# Shaping a minibinder for a Vulcanisaeta protein

The target is a nucleotidyltransferase domain-containing protein from Vulcanisaeta, and the sequence used here may be just one of its domains.

Target sequence: MLREFPWRDYGVVFAVLYGSRAWGGVVKGDWDIAVYLEDVERDADLQYALARFLGVRDEDVDLPVLNNYESIPCTLIISALGRGKLLYARDFNEYSTWILC

The site lies mostly toward the C-terminal end of the chain, taking in helices, a short strand and their connecting loops. The binder is a helical miniprotein of 74 residues.

Starting binder: SIDFMVKEVLKAVEEGKGEEVIDEKIRIVEEAIGDEKARQKFYADIGKKGIKEEDKHDYLIALLTMLENMKDLQ

The two are predicted to dock like this:
């Protein structure tokens, strides 16, 4: 289960599962996992590790790094991630402050 | 404020009462989603300013989801 993935070892501040897989339906397509990272340069290592953990190809994991999107309008953050399932947060206040704008 | 609500919930989780307190907050947010008077009071009570009318519903849904995420992680 993704909540058992070693998020801390990859410097993850928080991770949110979004898109169709967060809604619990049977779907095809990518695993959509948004992350905020301590070091954005670790994104490739994280994507590879998640793909191996899930048993899928690297290209089946869509891993937007939220650090790169801090200028995104609040409306888009709320509509895209506001219904997402929280997989990990080292400090819930960091997650809640970011997602609720 | 939302910050106080989050801290209250986290303290309740530490004390083993998290589900009860989270469920109470969920009911409050659900009432605000479904009833305009409750919604107006909710926004006044939390002091949230500058929310565009078009975002108000989605903000409450995000808050409900956040509370459900807190419940799932305890």
């Amino acid at each position: 289960m993704l909540r058992e993935f070693p998020w801390r070892d990859y410097g993850v501040v928080f991770a949110v599962l979004y898109g169709s897989r967060a809604w619990g339906g049977v779907v095809k397509g990518d695993w959509d996992i948004a992350v905020y990272l301590e070091d954005v340069e670790r994104d490739a290592d994280l994507q590879y590790a998640l793909a191996r953990f899930l048993g899928v190809r690297d290209e089946d994991v869509d891993l937007p790094v939220l650090n790169n999107y801090e200028s995104i309008p609040c409306t888009l953050i709320i509509s895209a991630l506001g219904r997402g399932k929280l997989l990990y947060a080292r400090d819930f206040n960091e997650y809640s402050t970011w997602i609720l704008c | 404020s939302i910050d106080f609500m989050v801290k209250e919930v986290l303290k309740a989780v530490e004390e083993g009462k998290g589900e009860e307190v989270i469920d109470e907050k969920i009911r409050i947010v659900e009432e605000a989603i479904g009833d305009e008077k409750a919604r107006q009071k909710f926004y006044a009570d939390i002091g949230k300013k500058g929310i565009k009318e078009e975002d108000k519903h989605d903000y409450l849904i995000a808050l409900l989801t956040m509370l459900e995420n807190m419940k799932d992680l305890q």

All structures and changes in binding here come from a model's assessment of predicted interfaces, not from experiments. Each round makes one mutation in the baseline, the best design so far, and is compared with it. At the outset, the model cannot place the binder on the target with confidence.

## Helix 4 and the binder's N-terminus

Q: Round 1 tries N69L in binder helix 4. What comes of trading an amide for a hydrophobic side chain?

A: The variant is inferior by the score and is dropped. Neither it nor the starting design docks reliably, so there are no contacts to explain the difference.

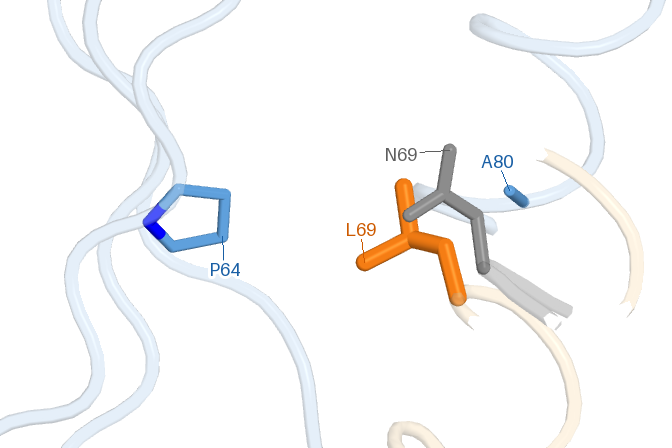
N69L near target Pro64 and Ala80, with the old binder laid onto the new pose; in the close-ups the old side chain is gray, the new one orange and target residues blue. The close-ups each come from a single predicted structure, whose polar contacts are dashed; only those that persist from model to model count as bonds in the text.

Q: Round 2 puts an aromatic ring at the same position, N69F. How does it compare?

A: This design is also less likely to bind, by the model, and Asn69 stays. Its placement remains uncertain, so extra hydrophobic surface here has not been enough to settle the binder onto a site.

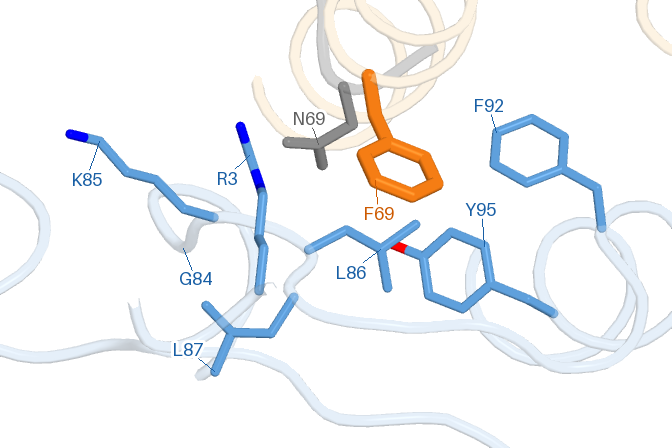
N69F with target Arg3, Gly84 through Leu87, Phe92 and Tyr95.

Q: In round 3, D3Q removes a negative charge from binder helix 1. Does that matter?

A: The score is essentially unchanged, and the baseline keeps Asp3. With no trustworthy pose before or after, the round says little about this residue's surroundings.

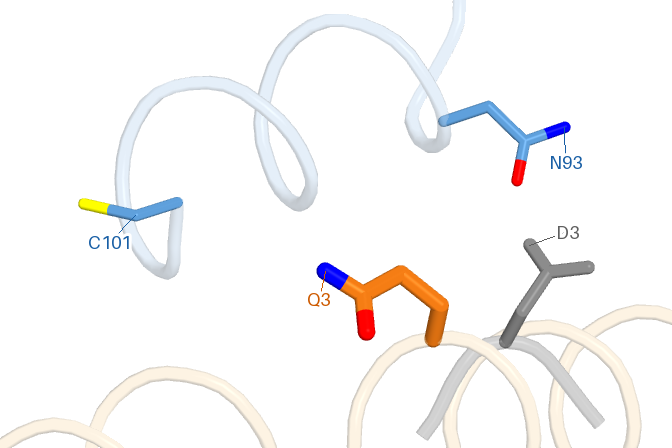
D3Q with target Asn93 and Cys101.

Q: Round 4 lengthens a small side chain in helix 4 with A62K. What happens?

A: The modelled interaction gets far stronger, and A62K enters the baseline. The binder now has a credible pose, in which Lys62 lies against target Ile78, Gly82 and Ile99 and hydrogen-bonds to the backbone of Ile99. Lysine combines a long hydrocarbon stem with a polar tip, so it can plausibly cover nonpolar surface and reach a backbone oxygen at once. Alanine is too short for either task.

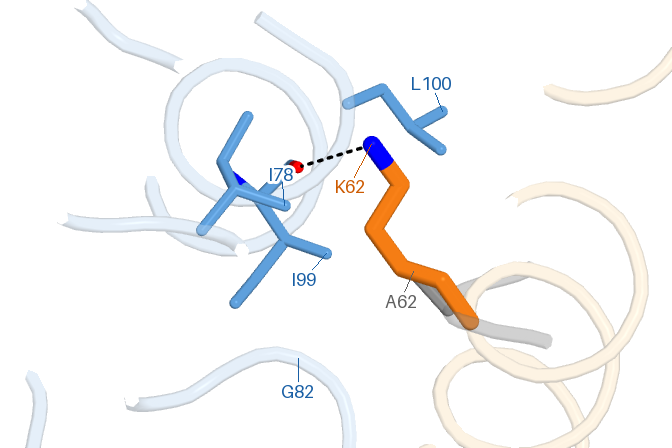
A62K with target Ile78, Gly82, Ile99 and Leu100.

## Along helix 1

Q: What does proline do in helix 1, as V6P in round 5?

A: The design is expected to be a much weaker binder and is discarded. Val6 only grazes target Ser96 and Leu100, yet with Pro6 the model loses confidence in the entire pose. Proline lacks the backbone NH that helical hydrogen bonding needs, so a disturbed helix is a likelier cause than the loss of those light contacts.

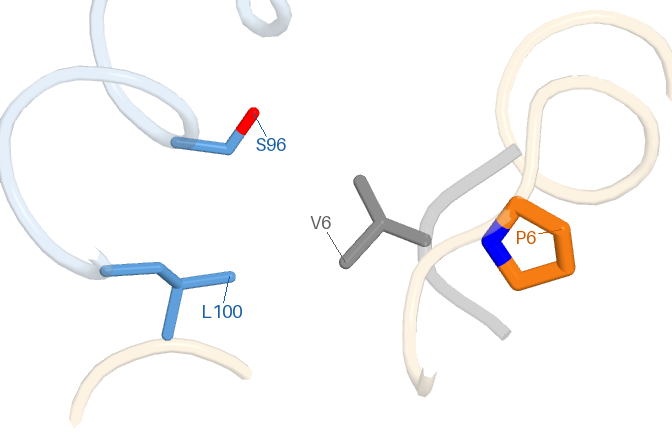
V6P with target Ser96 and Leu100, the variant laid onto the earlier design's pose.

Q: Round 6 replaces a hydrophobic residue in helix 1 with a polar one, L10N. Which does the model prefer?

A: Asparagine is superior by the score and is carried forward. Leu10 simply rests on target Phe92 and Asn93. Asn10 still touches Phe92, and adds hydrogen bonds to its backbone and to Asn93, suggesting that this loop edge rewards a polar partner. Binder Val6 and Val9 also settle against Phe92. The gain comes despite the loss of a salt bridge between binder Asp58 and target Arg83.

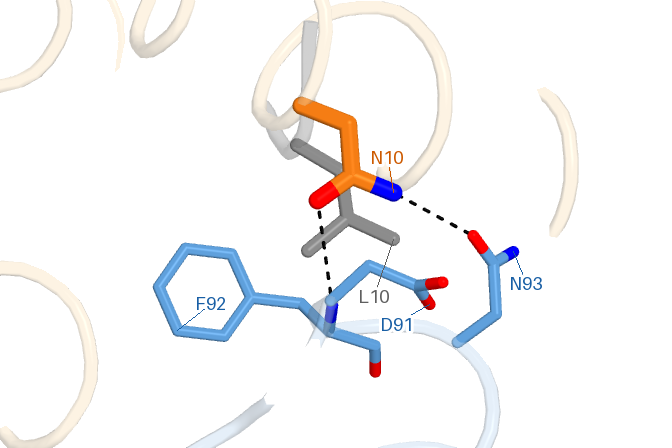
L10N with target Asp91, Phe92 and Asn93, the old binder laid onto the new pose.

Q: One helical turn further on, round 7 adds a carbon with V13I. What is the effect?

A: The predicted interaction weakens, so Val13 remains. Ile13 does sit more firmly on target Phe92, which valine only brushes. However, binder Val9 and Asn10 lose their hold on that residue, including the hydrogen bond to its backbone. The larger side chain seems to win its own contact at its neighbours' expense.

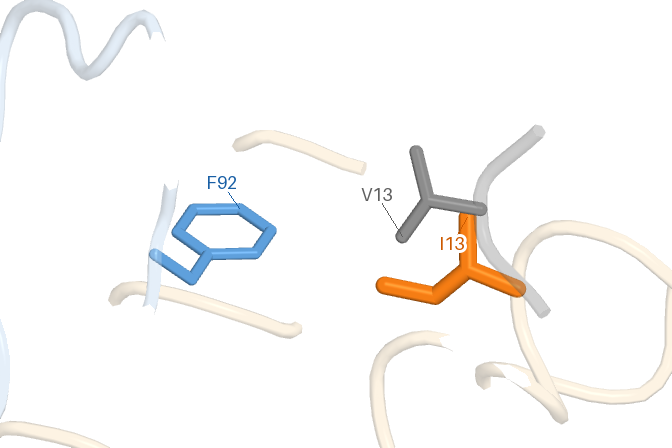
V13I with target Phe92.

## The paired faces of helices 1 and 4

Q: Round 8 makes T65I in helix 4, keeping a branched shape but removing the hydroxyl. How does it fare?

A: It is more likely to bind, by the model, and becomes the baseline. Thr65 hardly reaches target Gly82, whereas Ile65 rests against it. Glycine has no side chain, so it leaves surface that a larger nonpolar neighbour can probably cover well. Further along the helix, binder Asp72 gains a backbone hydrogen bond to target Arg3, which may also contribute.

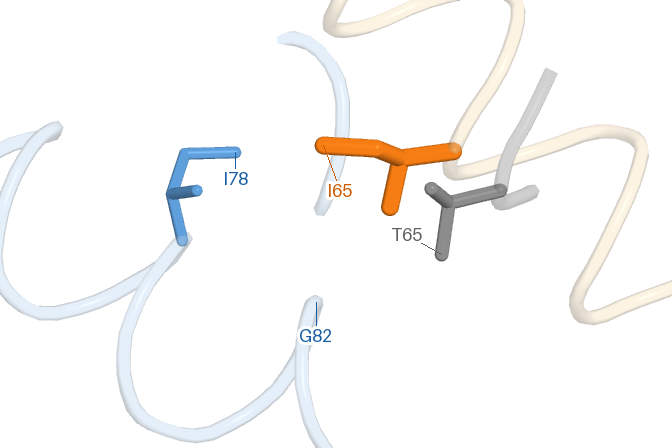
T65I with target Ile78 and Gly82.

Q: In round 9, V9F brings an aromatic ring to helix 1. What does the model make of it?

A: The result is far inferior by the score, and Val9 is kept. Valine sits against target Phe92, but the Phe9 variant has no dependable pose. Two aromatic rings can pair well when there is room, and here the added bulk may crowd either the interface or the binder's own core.

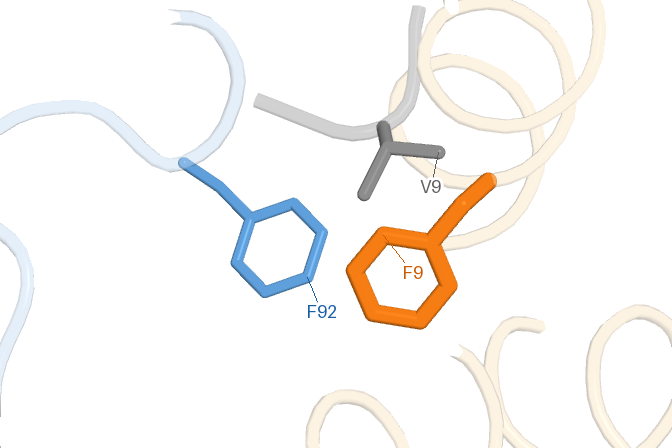
V9F with target Phe92.

Q: Round 10 swaps an acid for a hydrophobic residue near the end of helix 4, D72V. What follows?

A: The modelled interaction becomes much weaker, and the mutation is dropped. Asp72 makes a backbone hydrogen bond to target Arg3, while Val72 only skims that residue. Binder Lys62 also loses its contact with target Ile78 and its hydrogen bond, which in this baseline goes to the Leu100 backbone. Valine has the same backbone groups as aspartate, so the cause may be a shift in the helix end, or the loss of negative charge near an arginine.

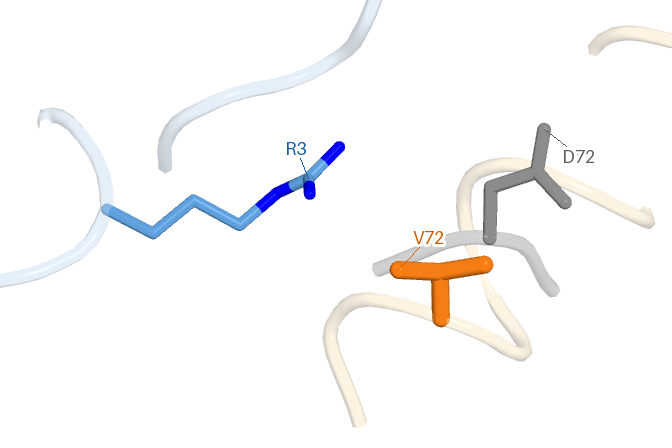
D72V with target Arg3.

Q: Round 11 tries K62I in helix 4. How does a branched hydrophobic residue compare with lysine?

A: It is expected to bind more weakly, so Lys62 stays. Ile62 keeps the contact with target Ile78 and also meets Gly82 and Arg83, but the hydrogen bond to the Leu100 backbone is gone. Binder Ile65 comes away from Gly82, and Met66 from Ile99. Nonpolar contact apparently replaces only part of what lysine offers.

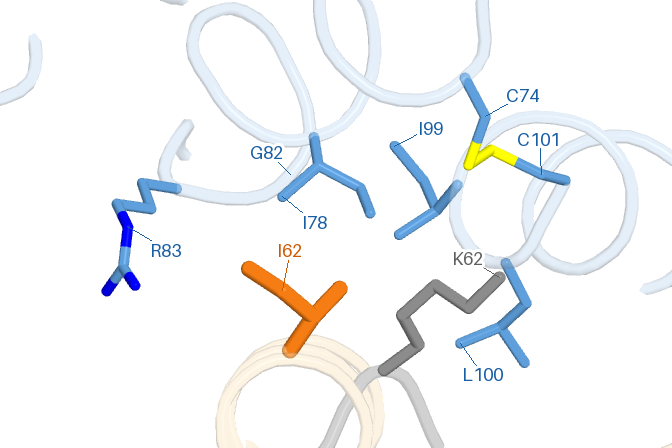
K62I with target Cys74, Ile78, Gly82, Arg83 and Ile99 through Cys101.

Q: Round 12 exchanges one hydrophobic residue for another in helix 4, M70I. Does the shape make a difference?

A: Yes, the predicted interaction gets stronger, and M70I joins the baseline. Both side chains lie against target Phe92 and Tyr95, so their partners alone do not explain the gain. The stiffer isoleucine may seat the helices better, since binder Val13 now meets Phe92 and Lys62 reaches Cys101.

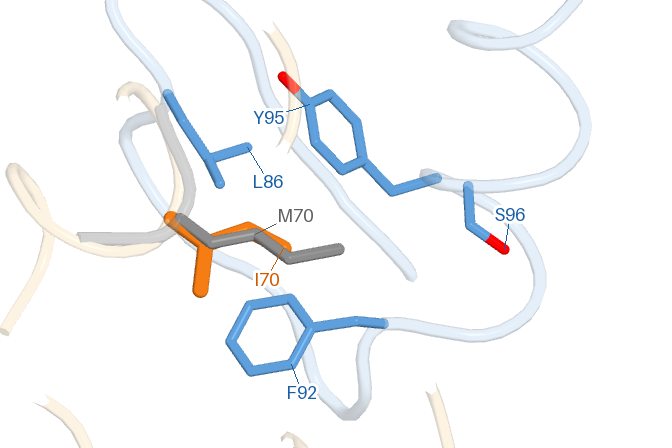
M70I with target Leu86, Phe92, Tyr95 and Ser96.

Q: What happens when round 13 makes that position smaller and more polar, with I70T?

A: The design is far less likely to bind, by the model, and Ile70 is retained. Thr70 loses target Tyr95 and keeps only a glancing contact with Phe92. Binder Val9 also slips off Phe92, and Met66 off Leu100. Threonine is branched like isoleucine, so branching alone is not enough. The aromatic pair seems to need the nonpolar bulk that methionine and isoleucine both supply.

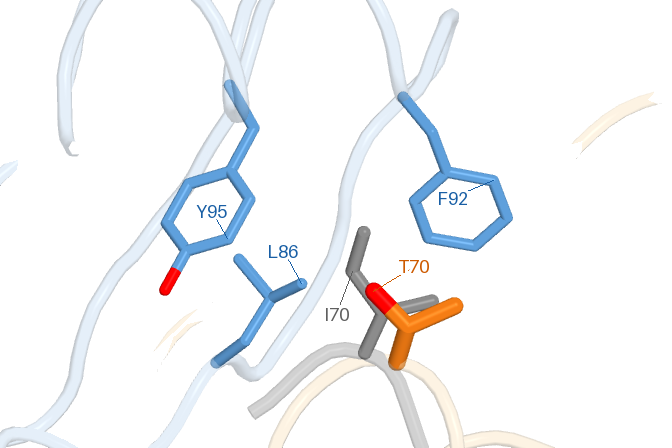
I70T with target Leu86, Phe92 and Tyr95.

## Polar positions and the tip of helix 1

Q: Round 14 puts a long, positively charged side chain in helix 1 with N10R. How does it do?

A: It is much inferior by the score and is not kept. Arg10 forms a salt bridge with target Asp91, but gives up the close fit to Phe92 and the hydrogen bonds to the Phe92 backbone and Asn93. Binder Val6 leaves Phe92 as well. A probably exposed charge pair appears to be poor compensation for a short amide fitted against the loop.

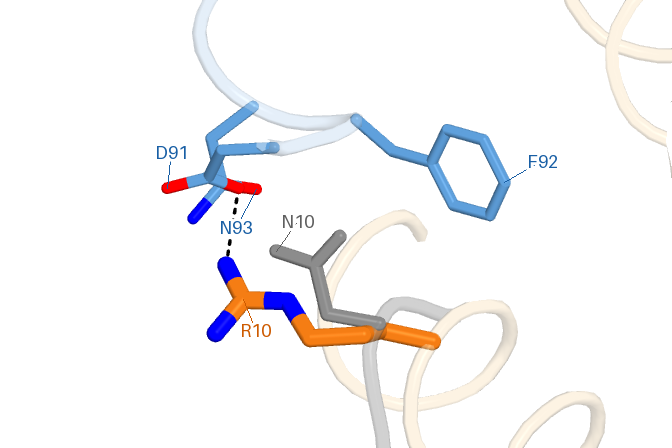
N10R with target Asp91, Phe92 and Asn93.

Q: In round 15, K62G removes a helix 4 side chain altogether. What is the outcome?

A: A much weaker binder is expected, so the baseline stands. Lys62 by now spans target Cys74, Ile78, Leu100 and Cys101 and bonds to the Leu100 backbone, whereas Gly62 is left with a faint touch on Leu100. Glycine may loosen the helix too. Together with alanine and isoleucine, it suggests that this position needs both reach and a polar end.

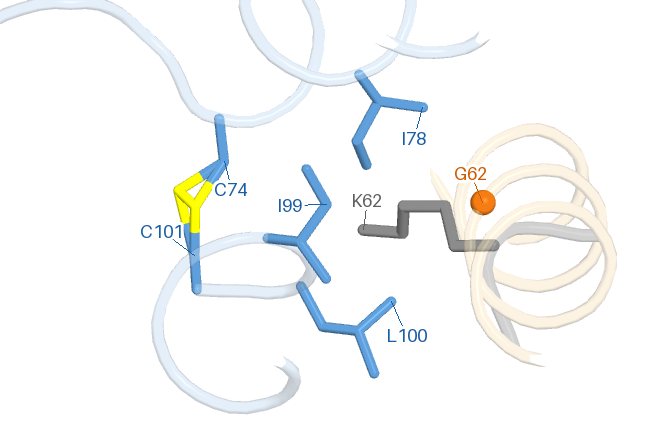
K62G with target Cys74, Ile78, Ile99, Leu100 and Cys101.

Q: Round 16 tries a compact nonpolar residue in helix 1, N10V. Can it stand in for asparagine?

A: No, the modelled interaction is far weaker, and Asn10 stays. Val10 touches target Phe92 and Asn93, as leucine did, but its side chain cannot hydrogen-bond to them. Binder Val6 and Val9 both lose Phe92. With leucine too hydrophobic, arginine too long and valine merely compact, the likely requirement is short length combined with hydrogen bonding.

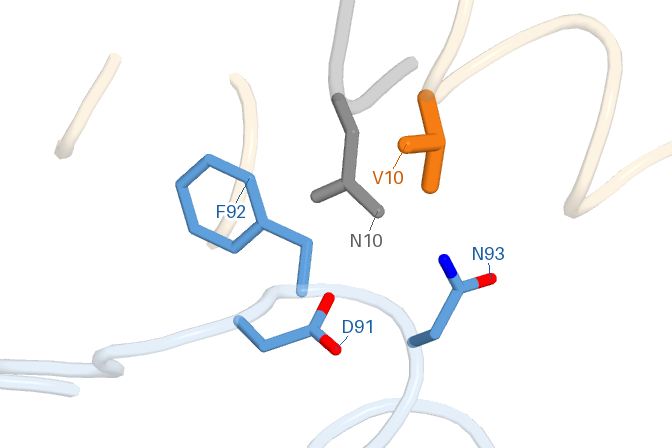
N10V with target Asp91, Phe92 and Asn93.

Q: Round 17 keeps an amide in helix 4 but extends it by one carbon, N69Q. What does that change?

A: By the score it is far inferior, and Asn69 is kept. Asparagine hydrogen-bonds to target Tyr95 and the Gly82 backbone, while glutamine bonds instead to the backbones of Gly84 and Leu86. Binder Lys62 also loses its packing with Leu100 and Cys101, so the longer reach may pull helix 4 out of position. Leucine and phenylalanine lost here too, though before there was a reliable pose.

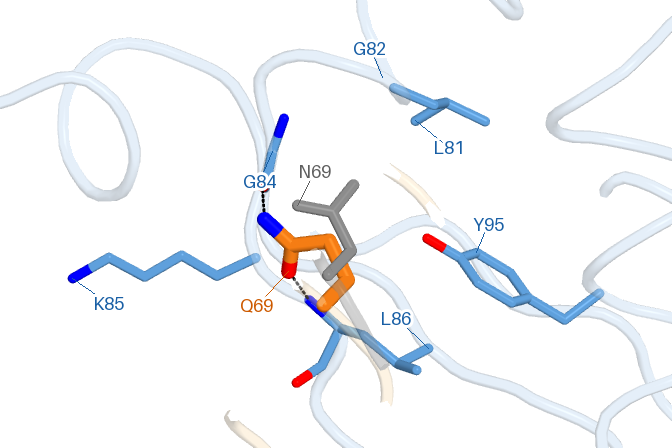
N69Q with target Leu81, Gly82, Gly84 through Leu86 and Tyr95.

Q: Round 18 places an aromatic residue at the tip of helix 1, I2F. How does the model respond?

A: The design is about as likely to bind as before, and the baseline keeps Ile2. Isoleucine only brushes target Leu100, and Phe2 makes no consistent contact, which suggests a peripheral position. Binder Lys62 loses Ile78 and its backbone hydrogen bond with no clear penalty, a caution against resting an explanation on any single modelled contact.

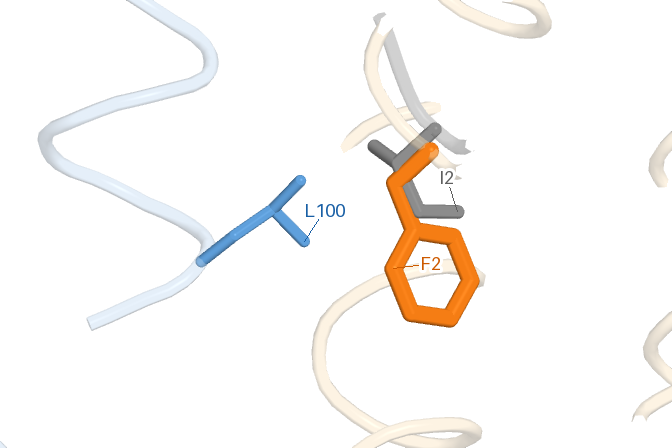
I2F with target Leu100.

## What this target wants from a binder

The best design is the baseline from round 12, carrying L10N/A62K/T65I/M70I. It is far superior to the start by the score, and its interface is predicted with confidence.

Final binder: SIDFMVKEVNKAVEEGKGEEVIDEKIRIVEEAIGDEKARQKFYADIGKKGIKEEDKHDYLIKLLIMLENIKDLQ

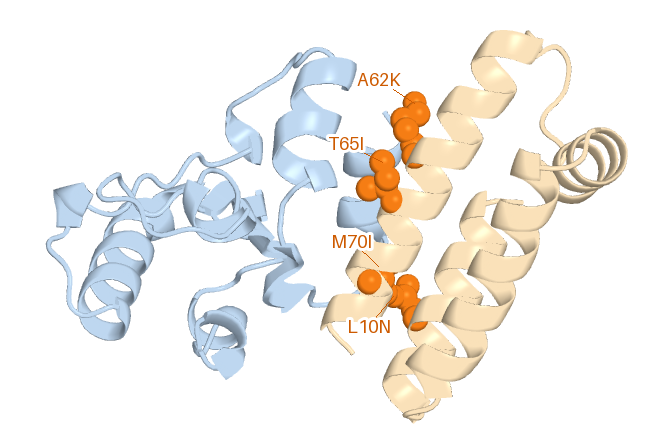
The whole final complex, with the target pale blue, the binder pale orange and side chains that differ from the start as orange spheres.

The predictions favor two helices that share a hydrophobic patch centred on target Phe92 and Tyr95. From helix 1, binder Val6, Val9 and Val13 gather around Phe92. From helix 4, Ile70 covers both rings, and Ile65 covers target Gly82. Binder Met66 lies on target Tyr95, Ser96, Ile99 and Leu100, Leu63 on Leu100, and Leu73 on Arg3, Phe92 and the strand from Leu86 to Tyr88, although these binder residues were never varied.

Around this patch, the model favors polar side chains of the appropriate length. Binder position 62 does best with lysine, whose stem runs past target Ile78 and which bonds to the backbone near the target's C-terminus. Positions 10 and 69 prefer asparagine, the first facing the Phe92 backbone and Asn93, the second the Gly82 backbone and Tyr95. Aspartate is preferred to valine at position 72, beside target Arg3.

The predictions count against proline at position 6, extra bulk at 9 or 13, a small polar residue at 70, a short side chain at 62, and longer or nonpolar replacements for either asparagine. A new salt bridge or a closer local contact is not expected to help when it displaces the neighbouring residues from the target.